Interviewer: Let's start with the surface this binder covers. The target is a HotDog ACOT-type domain-containing protein from Burkholderiales, and the binder, a 63-residue minibinder, lies across a face made of strands and loops. Greasy side chains sit beside lysines, arginines and exposed backbone. Here are the two sequences.

Target: MDWPTALSSASSTEMLRSELVLPRHANHYGTLFGPEALSWLGQNAHMVATRFCFQDIVMVAVKDVQFLAPVPLGSVLHIHSRVSRVGGTSMTVEVHARIDNAAPSDVLRATFEMVAVAAGKPCRITPRTPSEPQPLTSSASDL
Starting binder: MEIDFKKNYFSESPDDFAIAQFGLKNFVKMTGQEYTREELLELAEDIFGNDKLAERLVDLYFQ

Folding the sequences together gives this model.
Amino acid sequence: MDWPTALSSASSTEMLRSELVLPRHANHYGTLFGPEALSWLGQNAHMVATRFCFQDIVMVAVKDVQFLAPVPLGSVLHIHSRVSRVGGTSMTVEVHARIDNAAPSDVLRATFEMVAVAAGKPCRITPRTPSEPQPLTSSASDL
Amino acid sequence: MEIDFKKNYFSESPDDFAIAQFGLKNFVKMTGQEYTREELLELAEDIFGNDKLAERLVDLYFQ
């Protein structure tokens, strides 16, 4: 999976976000706890899916999960997410992360399968037509 | 739209089958909806991109 060299803030199919690894995120070896890492990847998959379409999104499956290198406490983890496939009601989001852009090696990867729902039913994906800047703030960082 | 349509669907391997089966069952349970066989088959084919896998998943679901 290619790492973006530039990412427009107006992109509707990709998102690049960063997380600081704090003591509460780490195991007693001083590295990012695997379940926490996977949670961050899933949250970023949800965010890019919601940016792509303003619809309720449910995660159906995750596959090809790889913990490729330890992520030390105090690192800044850069997480890239991209909508790579759109079906009728479903989409695929590819997520990968790196600690240092100067060392182009992923430390985490996962692929998420997501479904759009309305009134509890799968609904057809309607890609957002941008006529206004996206007004919503990220809810994942507001707590 | 900048989406690349790549082959990114589930194979019929035991590992992919297990992931798909769990994901589909959990999704249906979370939505609380009753699906006909035809509805669930269309959904599974859409999500997993493998018609043979989808048919087997649906057969087991209604077993």

Designer: No laboratory affinities support anything I say here; the structures and the binding outcomes are all computed predictions. In the starting model, the binder's Phe27 packs on the target's Val58, Val60, Val115, Val117 and Pro122. Its Ile3 covers Thr13, Phe52, Val83, Arg85 and Val86. Its Asp16 forms a salt bridge with the target's Lys63, and its Asp46 hydrogen-bonds around the target's Gly88 to Ser90 loop.

Interviewer: Step 1 is Phe10→Met + Phe27→Tyr. Would you be able to tell me whether it damages the interface?

Designer: Phe10, in a loop, packs on the target's Lys63 and Glu113, and Phe27, on the first helix, fills the greasy patch I just described. Yes, predicted binding suffers badly, and the starting design stays the current lead. The model finds no trustworthy placement for the variant. One likely factor is tyrosine's hydroxyl, a polar group brought to a greasy patch, but the two mutations can't be separated.

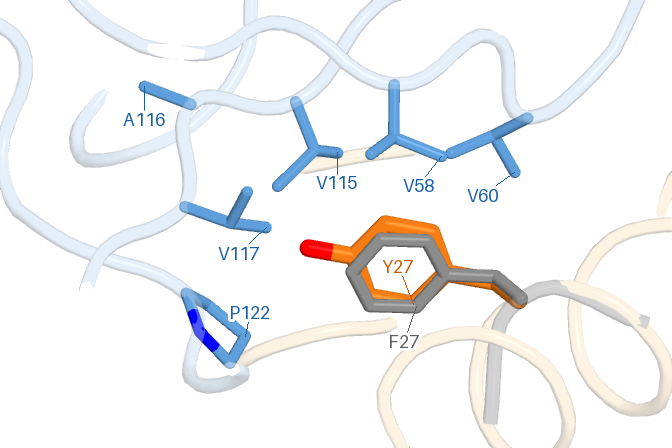
Phe27→Tyr, old side chain gray and new one orange, with the target's Val58, Val60, Val115, Ala116, Val117 and Pro122 in blue. Throughout, dashed lines are the polar contacts of just the one model drawn; a bond that most other predictions lack is treated as absent in the text.

Interviewer: Step 2 is Glu2→Val + Phe10→Gly + Phe27→Gln. Should I expect it to boost binding?

Designer: Glu2 only grazes the target's Thr13; the two phenylalanines make the contacts already described. No, expect a steep predicted decline, so the lead is unchanged. Again no pose can be trusted. Glycine has no side chain to pack and glutamine is polar, so lost greasy contact is a plausible reason.

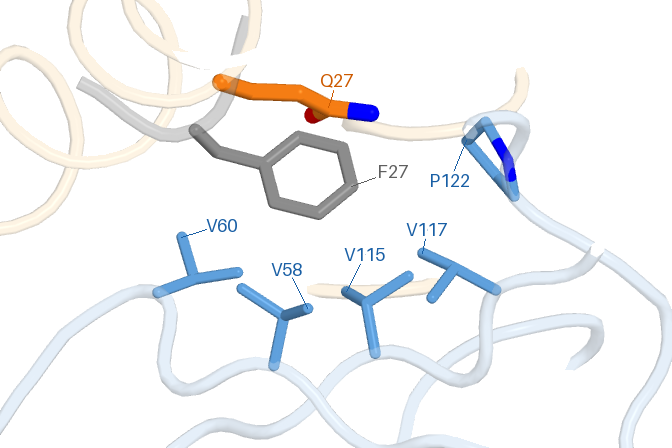
Phe27→Gln beside the target's Val58, Val60, Val115, Val117 and Pro122.

Interviewer: Step 3 is Asn8→Gly + Phe10→Trp. Does it reduce the binder's affinity for the target?

Designer: Asn8 has no steady contact, and Phe10 packs on the target's Lys63 and Glu113. No, it raises the predicted affinity, and both mutations carry forward into a new current lead. Trp10 keeps those two neighbors, adds the target's Ala61 and hydrogen-bonds to Glu113. The larger aromatic ring probably helps, though Asn8→Gly may share the credit.

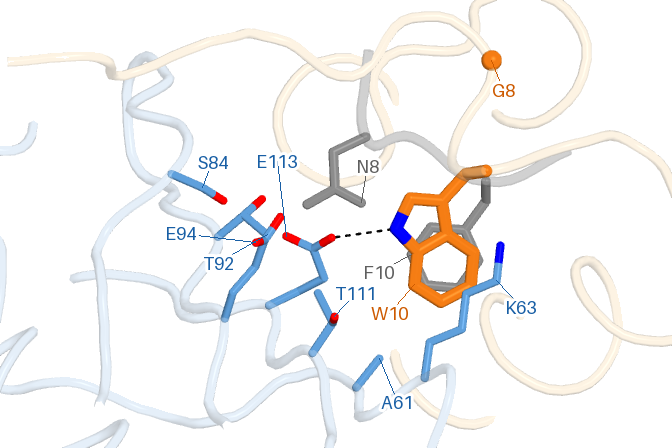
Phe10→Trp and Asn8→Gly, with the target's Ala61, Lys63, Ser84, Thr92, Glu94, Thr111 and Glu113.

Interviewer: Step 4: Phe5→Lys + Tyr9→Asn + Asp46→Leu. Rate it: helps, hurts or neutral?

Designer: Phe5 packs on the target's Val86. Tyr9 packs on Lys63, Asp64 and Thr111 and hydrogen-bonds to all three, using its backbone for Lys63. Asp46, on the second helix, hydrogen-bonds to the target's Gly88, Thr89 and Ser90, and its backbone reaches Arg85 and Ser90. The prediction is that it hurts, severely, and the lead stands. The model settles on no dependable pose. Leucine's side chain can't hydrogen-bond as aspartate's does, which may be part of it.

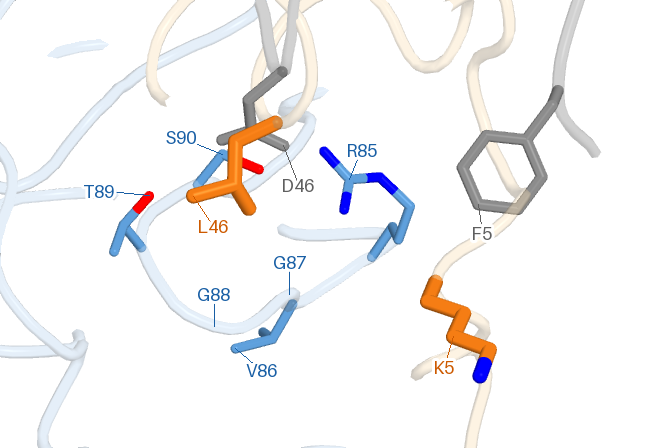
Asp46→Leu and Phe5→Lys, with the target's Arg85, Val86, Gly87, Gly88, Thr89 and Ser90.

Interviewer: Step 5 is Asp4→Trp + Tyr9→His + Met30→Gln. Would it damage the interface?

Designer: Asp4 brushes the target's Ser84 and Arg85, Tyr9 has the contacts I just listed, and Met30 packs on Val58. No, it likely benefits predicted binding, and all three mutations join the lead. Trp4 now packs on the target's Phe52, Val86, Pro127, Glu132 and Pro133, while His9 and Gln30 touch little. Ile3 and Phe5 gain backbone hydrogen bonds with Val86, though Asp46 loses some of its own. Trp4's broad greasy surface is a likely contributor, but no variant isolates it.

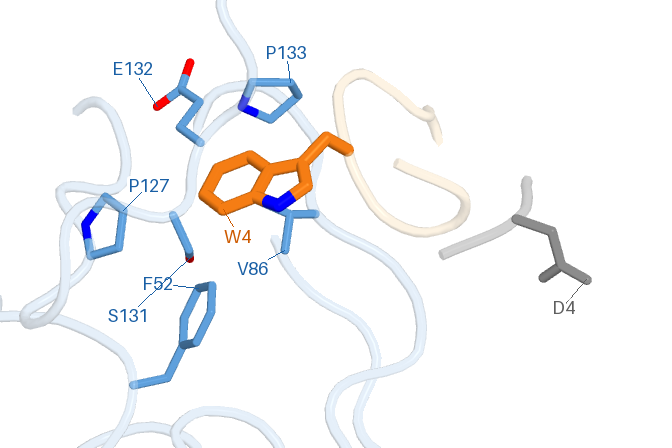
Asp4→Trp, with the target's Phe52, Val86, Pro127, Ser131, Glu132 and Pro133.

Interviewer: Step 6 is Ile3→Lys + Trp10→Lys + Gly23→Phe. Should I expect a boost?

Designer: Ile3 packs on the target's Ser84 and Val86, with a backbone hydrogen bond to Val86. Trp10 packs on Ala61, Lys63 and Glu113, and Gly23 grazes Val60. No, expect a large predicted decline; the lead holds. The pose is unreliable. Two greasy side chains give way to charged ones, and Lys10 would sit near the target's own Lys63, so charge is a plausible culprit.

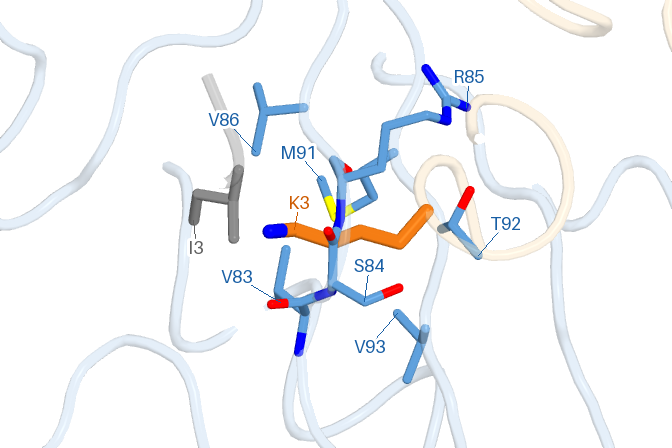
Ile3→Lys, with the target's Val83, Ser84, Arg85, Val86, Met91, Thr92 and Val93.

Interviewer: Step 7 is Trp4→Asn + Leu57→Val. Does it reduce affinity?

Designer: Trp4 has the broad contacts from step 5, while Leu57, on the third helix, has no steady contact. Yes, it reduces the predicted affinity, and neither mutation is kept. Asn4 holds the target's Val86 only through a backbone hydrogen bond, and the backbone bonds from Ile3 and Phe5 to Val86 disappear. The lost aromatic packing may explain the drop.

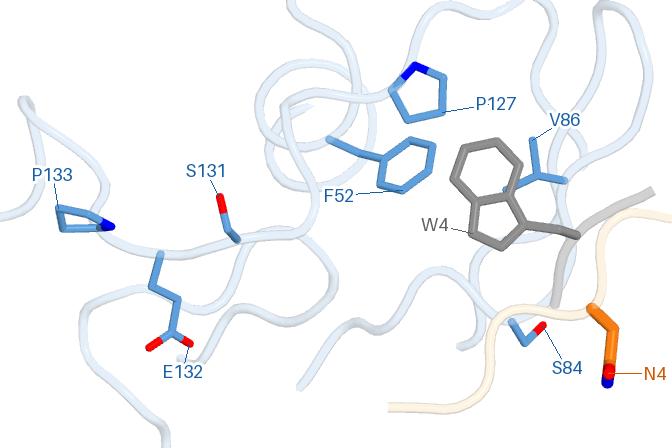
Trp4→Asn, with the target's Phe52, Ser84, Val86, Pro127, Ser131, Glu132 and Pro133.

Interviewer: Step 8: Met1→His + Ile3→Ala + Phe48→Tyr. Helps, hurts or neutral?

Designer: Met1 has no steady contact, Ile3 packs on the target's Ser84 and Val86, and Phe48 grazes Val60. It hurts, by prediction, and the lead stays. His1 gains a backbone hydrogen bond to the target's Glu132, and Tyr48 still grazes Val60, but Ala3 holds nothing steadily. Alanine is probably too small to replace isoleucine's packing.

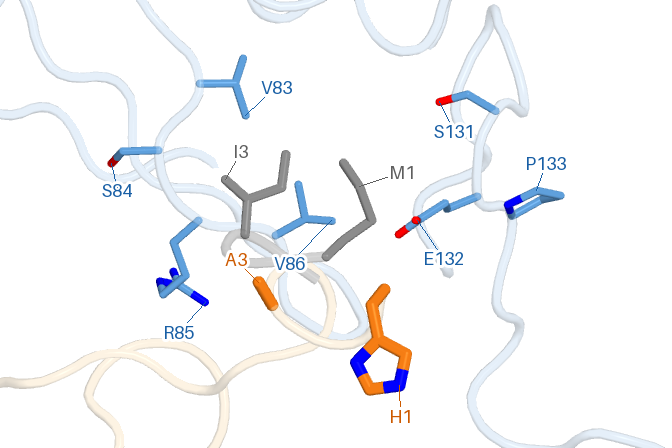
Ile3→Ala and Met1→His, with the target's Val83, Ser84, Arg85, Val86, Ser131, Glu132 and Pro133.

Interviewer: Step 9 is Gln33→Asp + Ile47→Pro. Does it damage the interface?

Designer: Gln33 packs on the target's Gly120 and Lys121, and Ile47, on the second helix, packs on Val60, Glu113 and Val115. Yes, predicted binding suffers heavily, and the lead is unchanged. No pose is credible. Proline tends to disrupt helices, which may matter here.

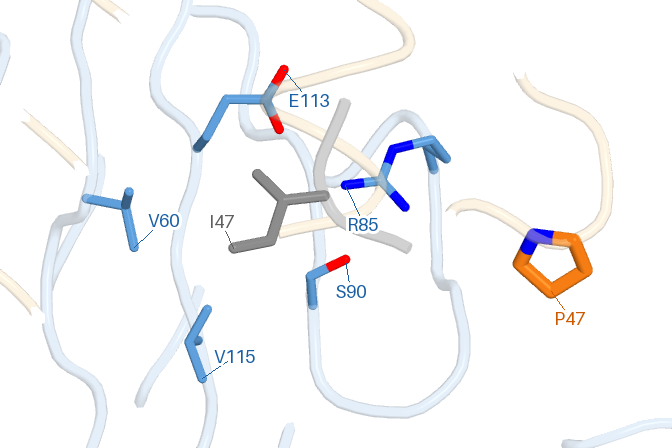
Ile47→Pro, with the target's Val60, Arg85, Ser90, Glu113 and Val115.

Interviewer: Step 10 is Trp4→Asn + His9→Asn + Leu57→Val, the step 7 pair plus one more. Should I expect a boost?

Designer: The starting contacts are the same as in step 7, and His9 just brushes the target's Lys63. Yes, a boost is predicted, and all three mutations enter the lead. Asn4 makes backbone hydrogen bonds with the target's Ser84 and Val86, Ile3 now packs on Thr13 and Phe52, and Glu2's backbone bonds to Arg82. His9→Asn is the only difference from step 7, so it tips the prediction in this setting. Yet Asn9 touches nothing steadily, so the contacts don't explain how.

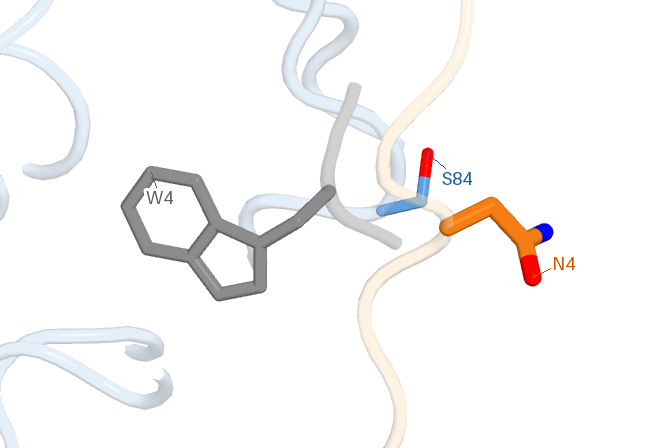
Trp4→Asn, with the target's Ser84.

Interviewer: Step 11 is Leu43→Lys + Asp46→Asn. Does it reduce affinity?

Designer: Leu43 packs on the target's Val115 and Pro122, and Asp46 hydrogen-bonds along Gly88, Thr89 and Ser90. Yes, it sharply reduces the predicted affinity, and the lead stands. The model offers no firm pose. A charged lysine in a greasy spot is one likely problem.

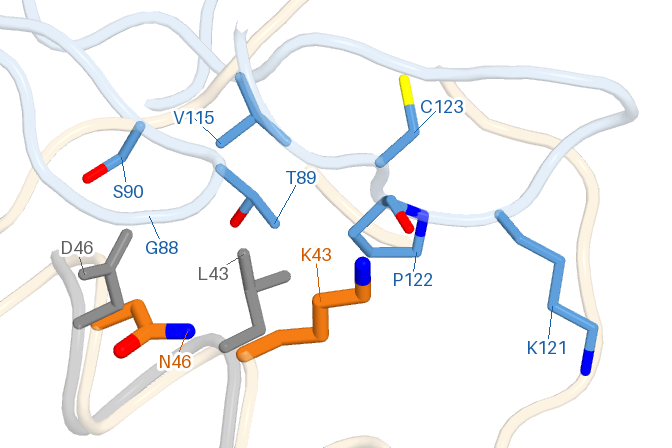
Asp46→Asn and Leu43→Lys, with the target's Gly88, Thr89, Ser90, Val115, Lys121, Pro122 and Cys123.

Interviewer: Step 12: Asp16→Gln + Gln30→Leu + Tyr35→Ser. Helps, hurts or neutral?

Designer: Asp16 forms the salt bridge with the target's Lys63. Gln30 packs on Val58 and its side chain hydrogen-bonds to Met59's backbone, as Tyr35's does to Gly120's. It hurts, by prediction, so nothing carries over. Gln16 merely skims Lys63, and Leu30 and Ser35 hold nothing steady, though the binder's Thr31 picks up Gly120. Losing the charge pair is a likely part of the cost.

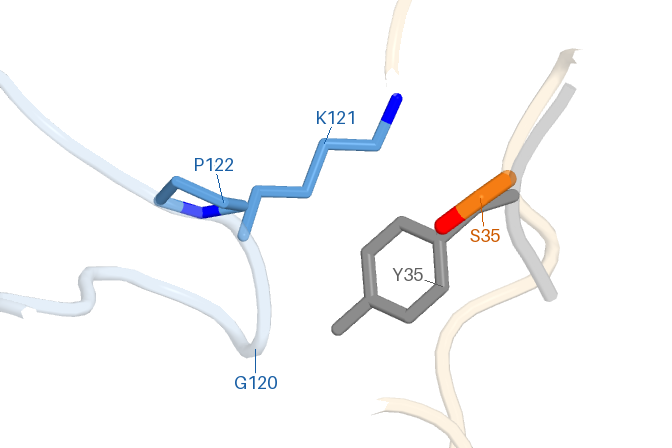
Tyr35→Ser, with the target's Gly120, Lys121 and Pro122.

Interviewer: Step 13 is Ile3→Val + Phe5→Val + Asp16→Phe. Does it damage the interface?

Designer: Ile3 packs on the target's Thr13, Phe52, Val83, Arg85 and Val86, Phe5 packs on Val86, and Asp16 pairs with Lys63. Yes, predicted binding suffers greatly; the lead remains. No placement is reliable. Both valines are smaller than what they replace, and Phe16 has no charge for Lys63, so either loss could contribute.

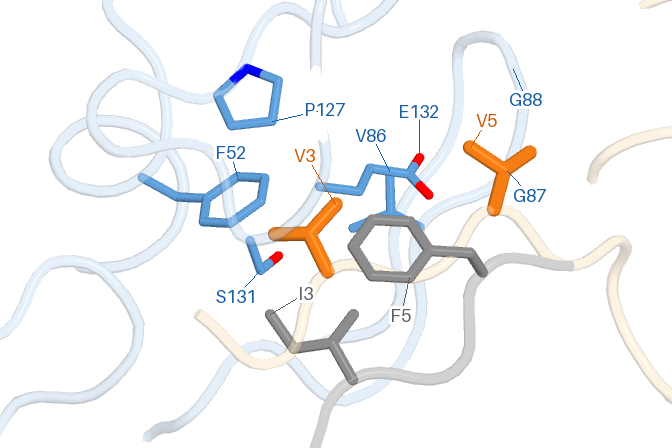
Ile3→Val and Phe5→Val, with the target's Phe52, Val86, Gly87, Gly88, Pro127, Ser131 and Glu132.

Interviewer: Step 14 is Gln33→Glu + Asp46→Glu. Should I expect a boost?

Designer: Gln33 packs on the target's Gly120, and Asp46 keeps its hydrogen bonds to the Gly88 to Ser90 loop. No, expect a large predicted decline, and the lead stays put. Oddly, Glu33 still packs on Gly120 and Glu46 keeps the loop bonds. Ile3 does lose Thr13 and Val83, and Glu2 loses Arg82, but the contacts don't account for so big a drop.

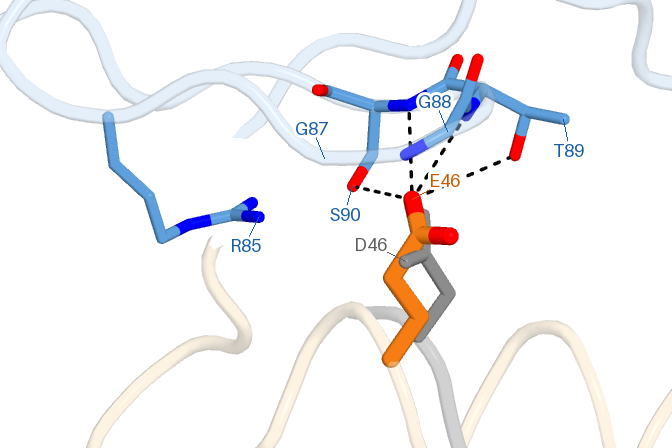
Asp46→Glu, with the target's Arg85, Gly87, Gly88, Thr89 and Ser90.

Interviewer: Step 15 is Glu2→Asn + Trp10→Met + Ile19→Gln. Does it reduce affinity?

Designer: Glu2's backbone hydrogen-bonds to the target's Arg82, Trp10 packs on Lys63 and Glu113, and Ile19 packs on Lys63. Yes, the predicted affinity falls far, and the lead is kept. There is no pose to lean on. Methionine lacks tryptophan's aromatic ring, a plausible reason.

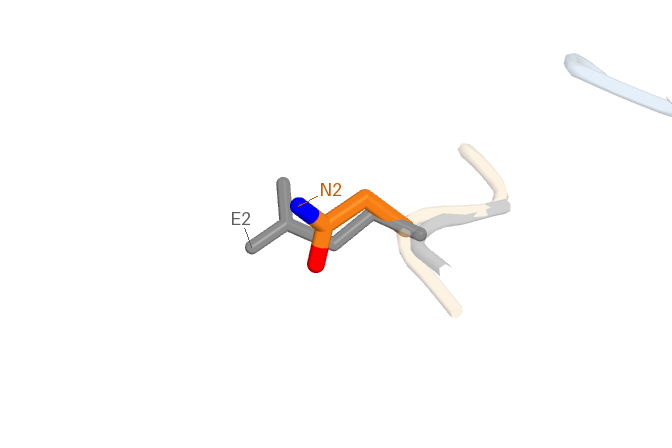
Glu2→Asn, with no target residue close enough to be drawn.

Interviewer: Step 16: Glu2→Tyr + Lys6→Tyr + Gln30→Leu. Helps, hurts or neutral?

Designer: Glu2 and Lys6 both use their backbones, Glu2 to the target's Arg82 and Lys6 to Arg85 and Val86. Gln30 has its Val58 and Met59 contacts. It hurts, severely, by prediction, and the lead stands. The pose is uncertain. Leucine can't replace glutamine's side-chain hydrogen bond, which may contribute.

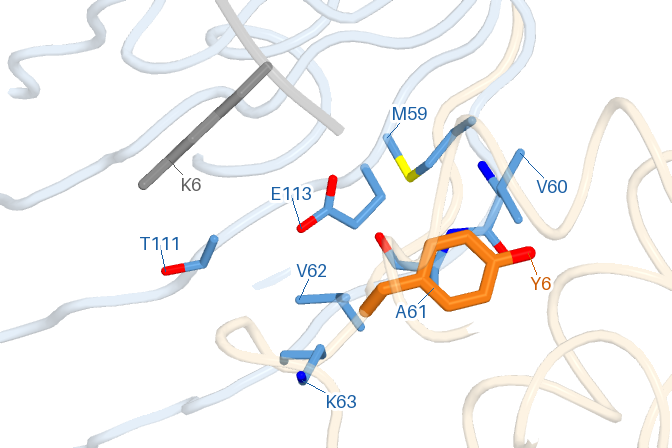
Lys6→Tyr, with the target's Met59, Val60, Ala61, Val62, Lys63, Thr111 and Glu113.

Interviewer: Step 17 is Lys6→Pro + Tyr35→Arg + Glu39→Asp. Does it damage the interface?

Designer: Lys6 has those backbone bonds, Tyr35 hydrogen-bonds to Gly120's backbone, and Glu39 forms a salt bridge with the target's Lys121. Yes, predicted binding suffers strongly, and the lead is unchanged. No pose holds up. Proline has less backbone hydrogen-bonding capacity than lysine, a likely handicap at position 6.

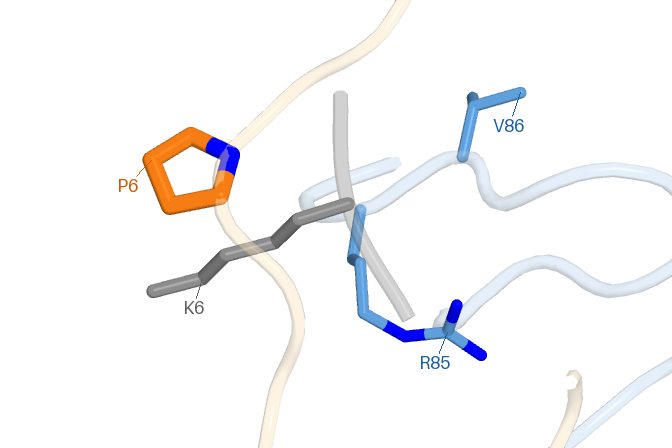
Lys6→Pro, with the target's Arg85 and Val86.

Interviewer: So which design comes out on top?

Designer: The one from step 10, predicted to be far better than the start. It carries Asp4→Asn + Asn8→Gly + Phe10→Trp + Tyr9→Asn + Met30→Gln + Leu57→Val.

Best design: MEINFKKGNWSESPDDFAIAQFGLKNFVKQTGQEYTREELLELAEDIFGNDKLAERVVDLYFQ

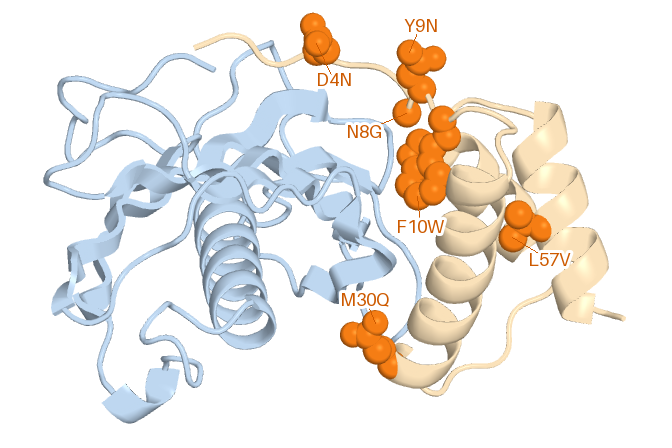
The whole complex, target pale blue and binder pale orange, with side chains that differ from the start as orange spheres.

Interviewer: What does this target want from a binder?

Designer: The predictions favor greasy side chains at binder positions 3, 5, 27, 43 and 47, facing the target's valines, Phe52 and Pro122. At position 3, lysine, alanine and valine all sit in losing combinations, so isoleucine looks worth keeping. Position 10 favors a large aromatic: tryptophan appears in the gain, while methionine, glycine and lysine appear only in losses.

Acids suit positions 16 and 39, opposite the target's Lys63 and Lys121. Aspartate is favored at 46, where leucine, asparagine and even glutamate accompany large drops. Gln30 and Tyr35 are worth keeping for their hydrogen bonds to target backbone, and positions 2 and 6 contribute through their own backbones. Position 4 is more forgiving, since tryptophan and asparagine each appear in a lead, depending on their companions.

What the predictions advise against is charge in the greasy patches, proline at 6 or 47, and loss of the acid at 16. Nearly all these mutations are tested in groups, so each lesson is a lean, not a proof.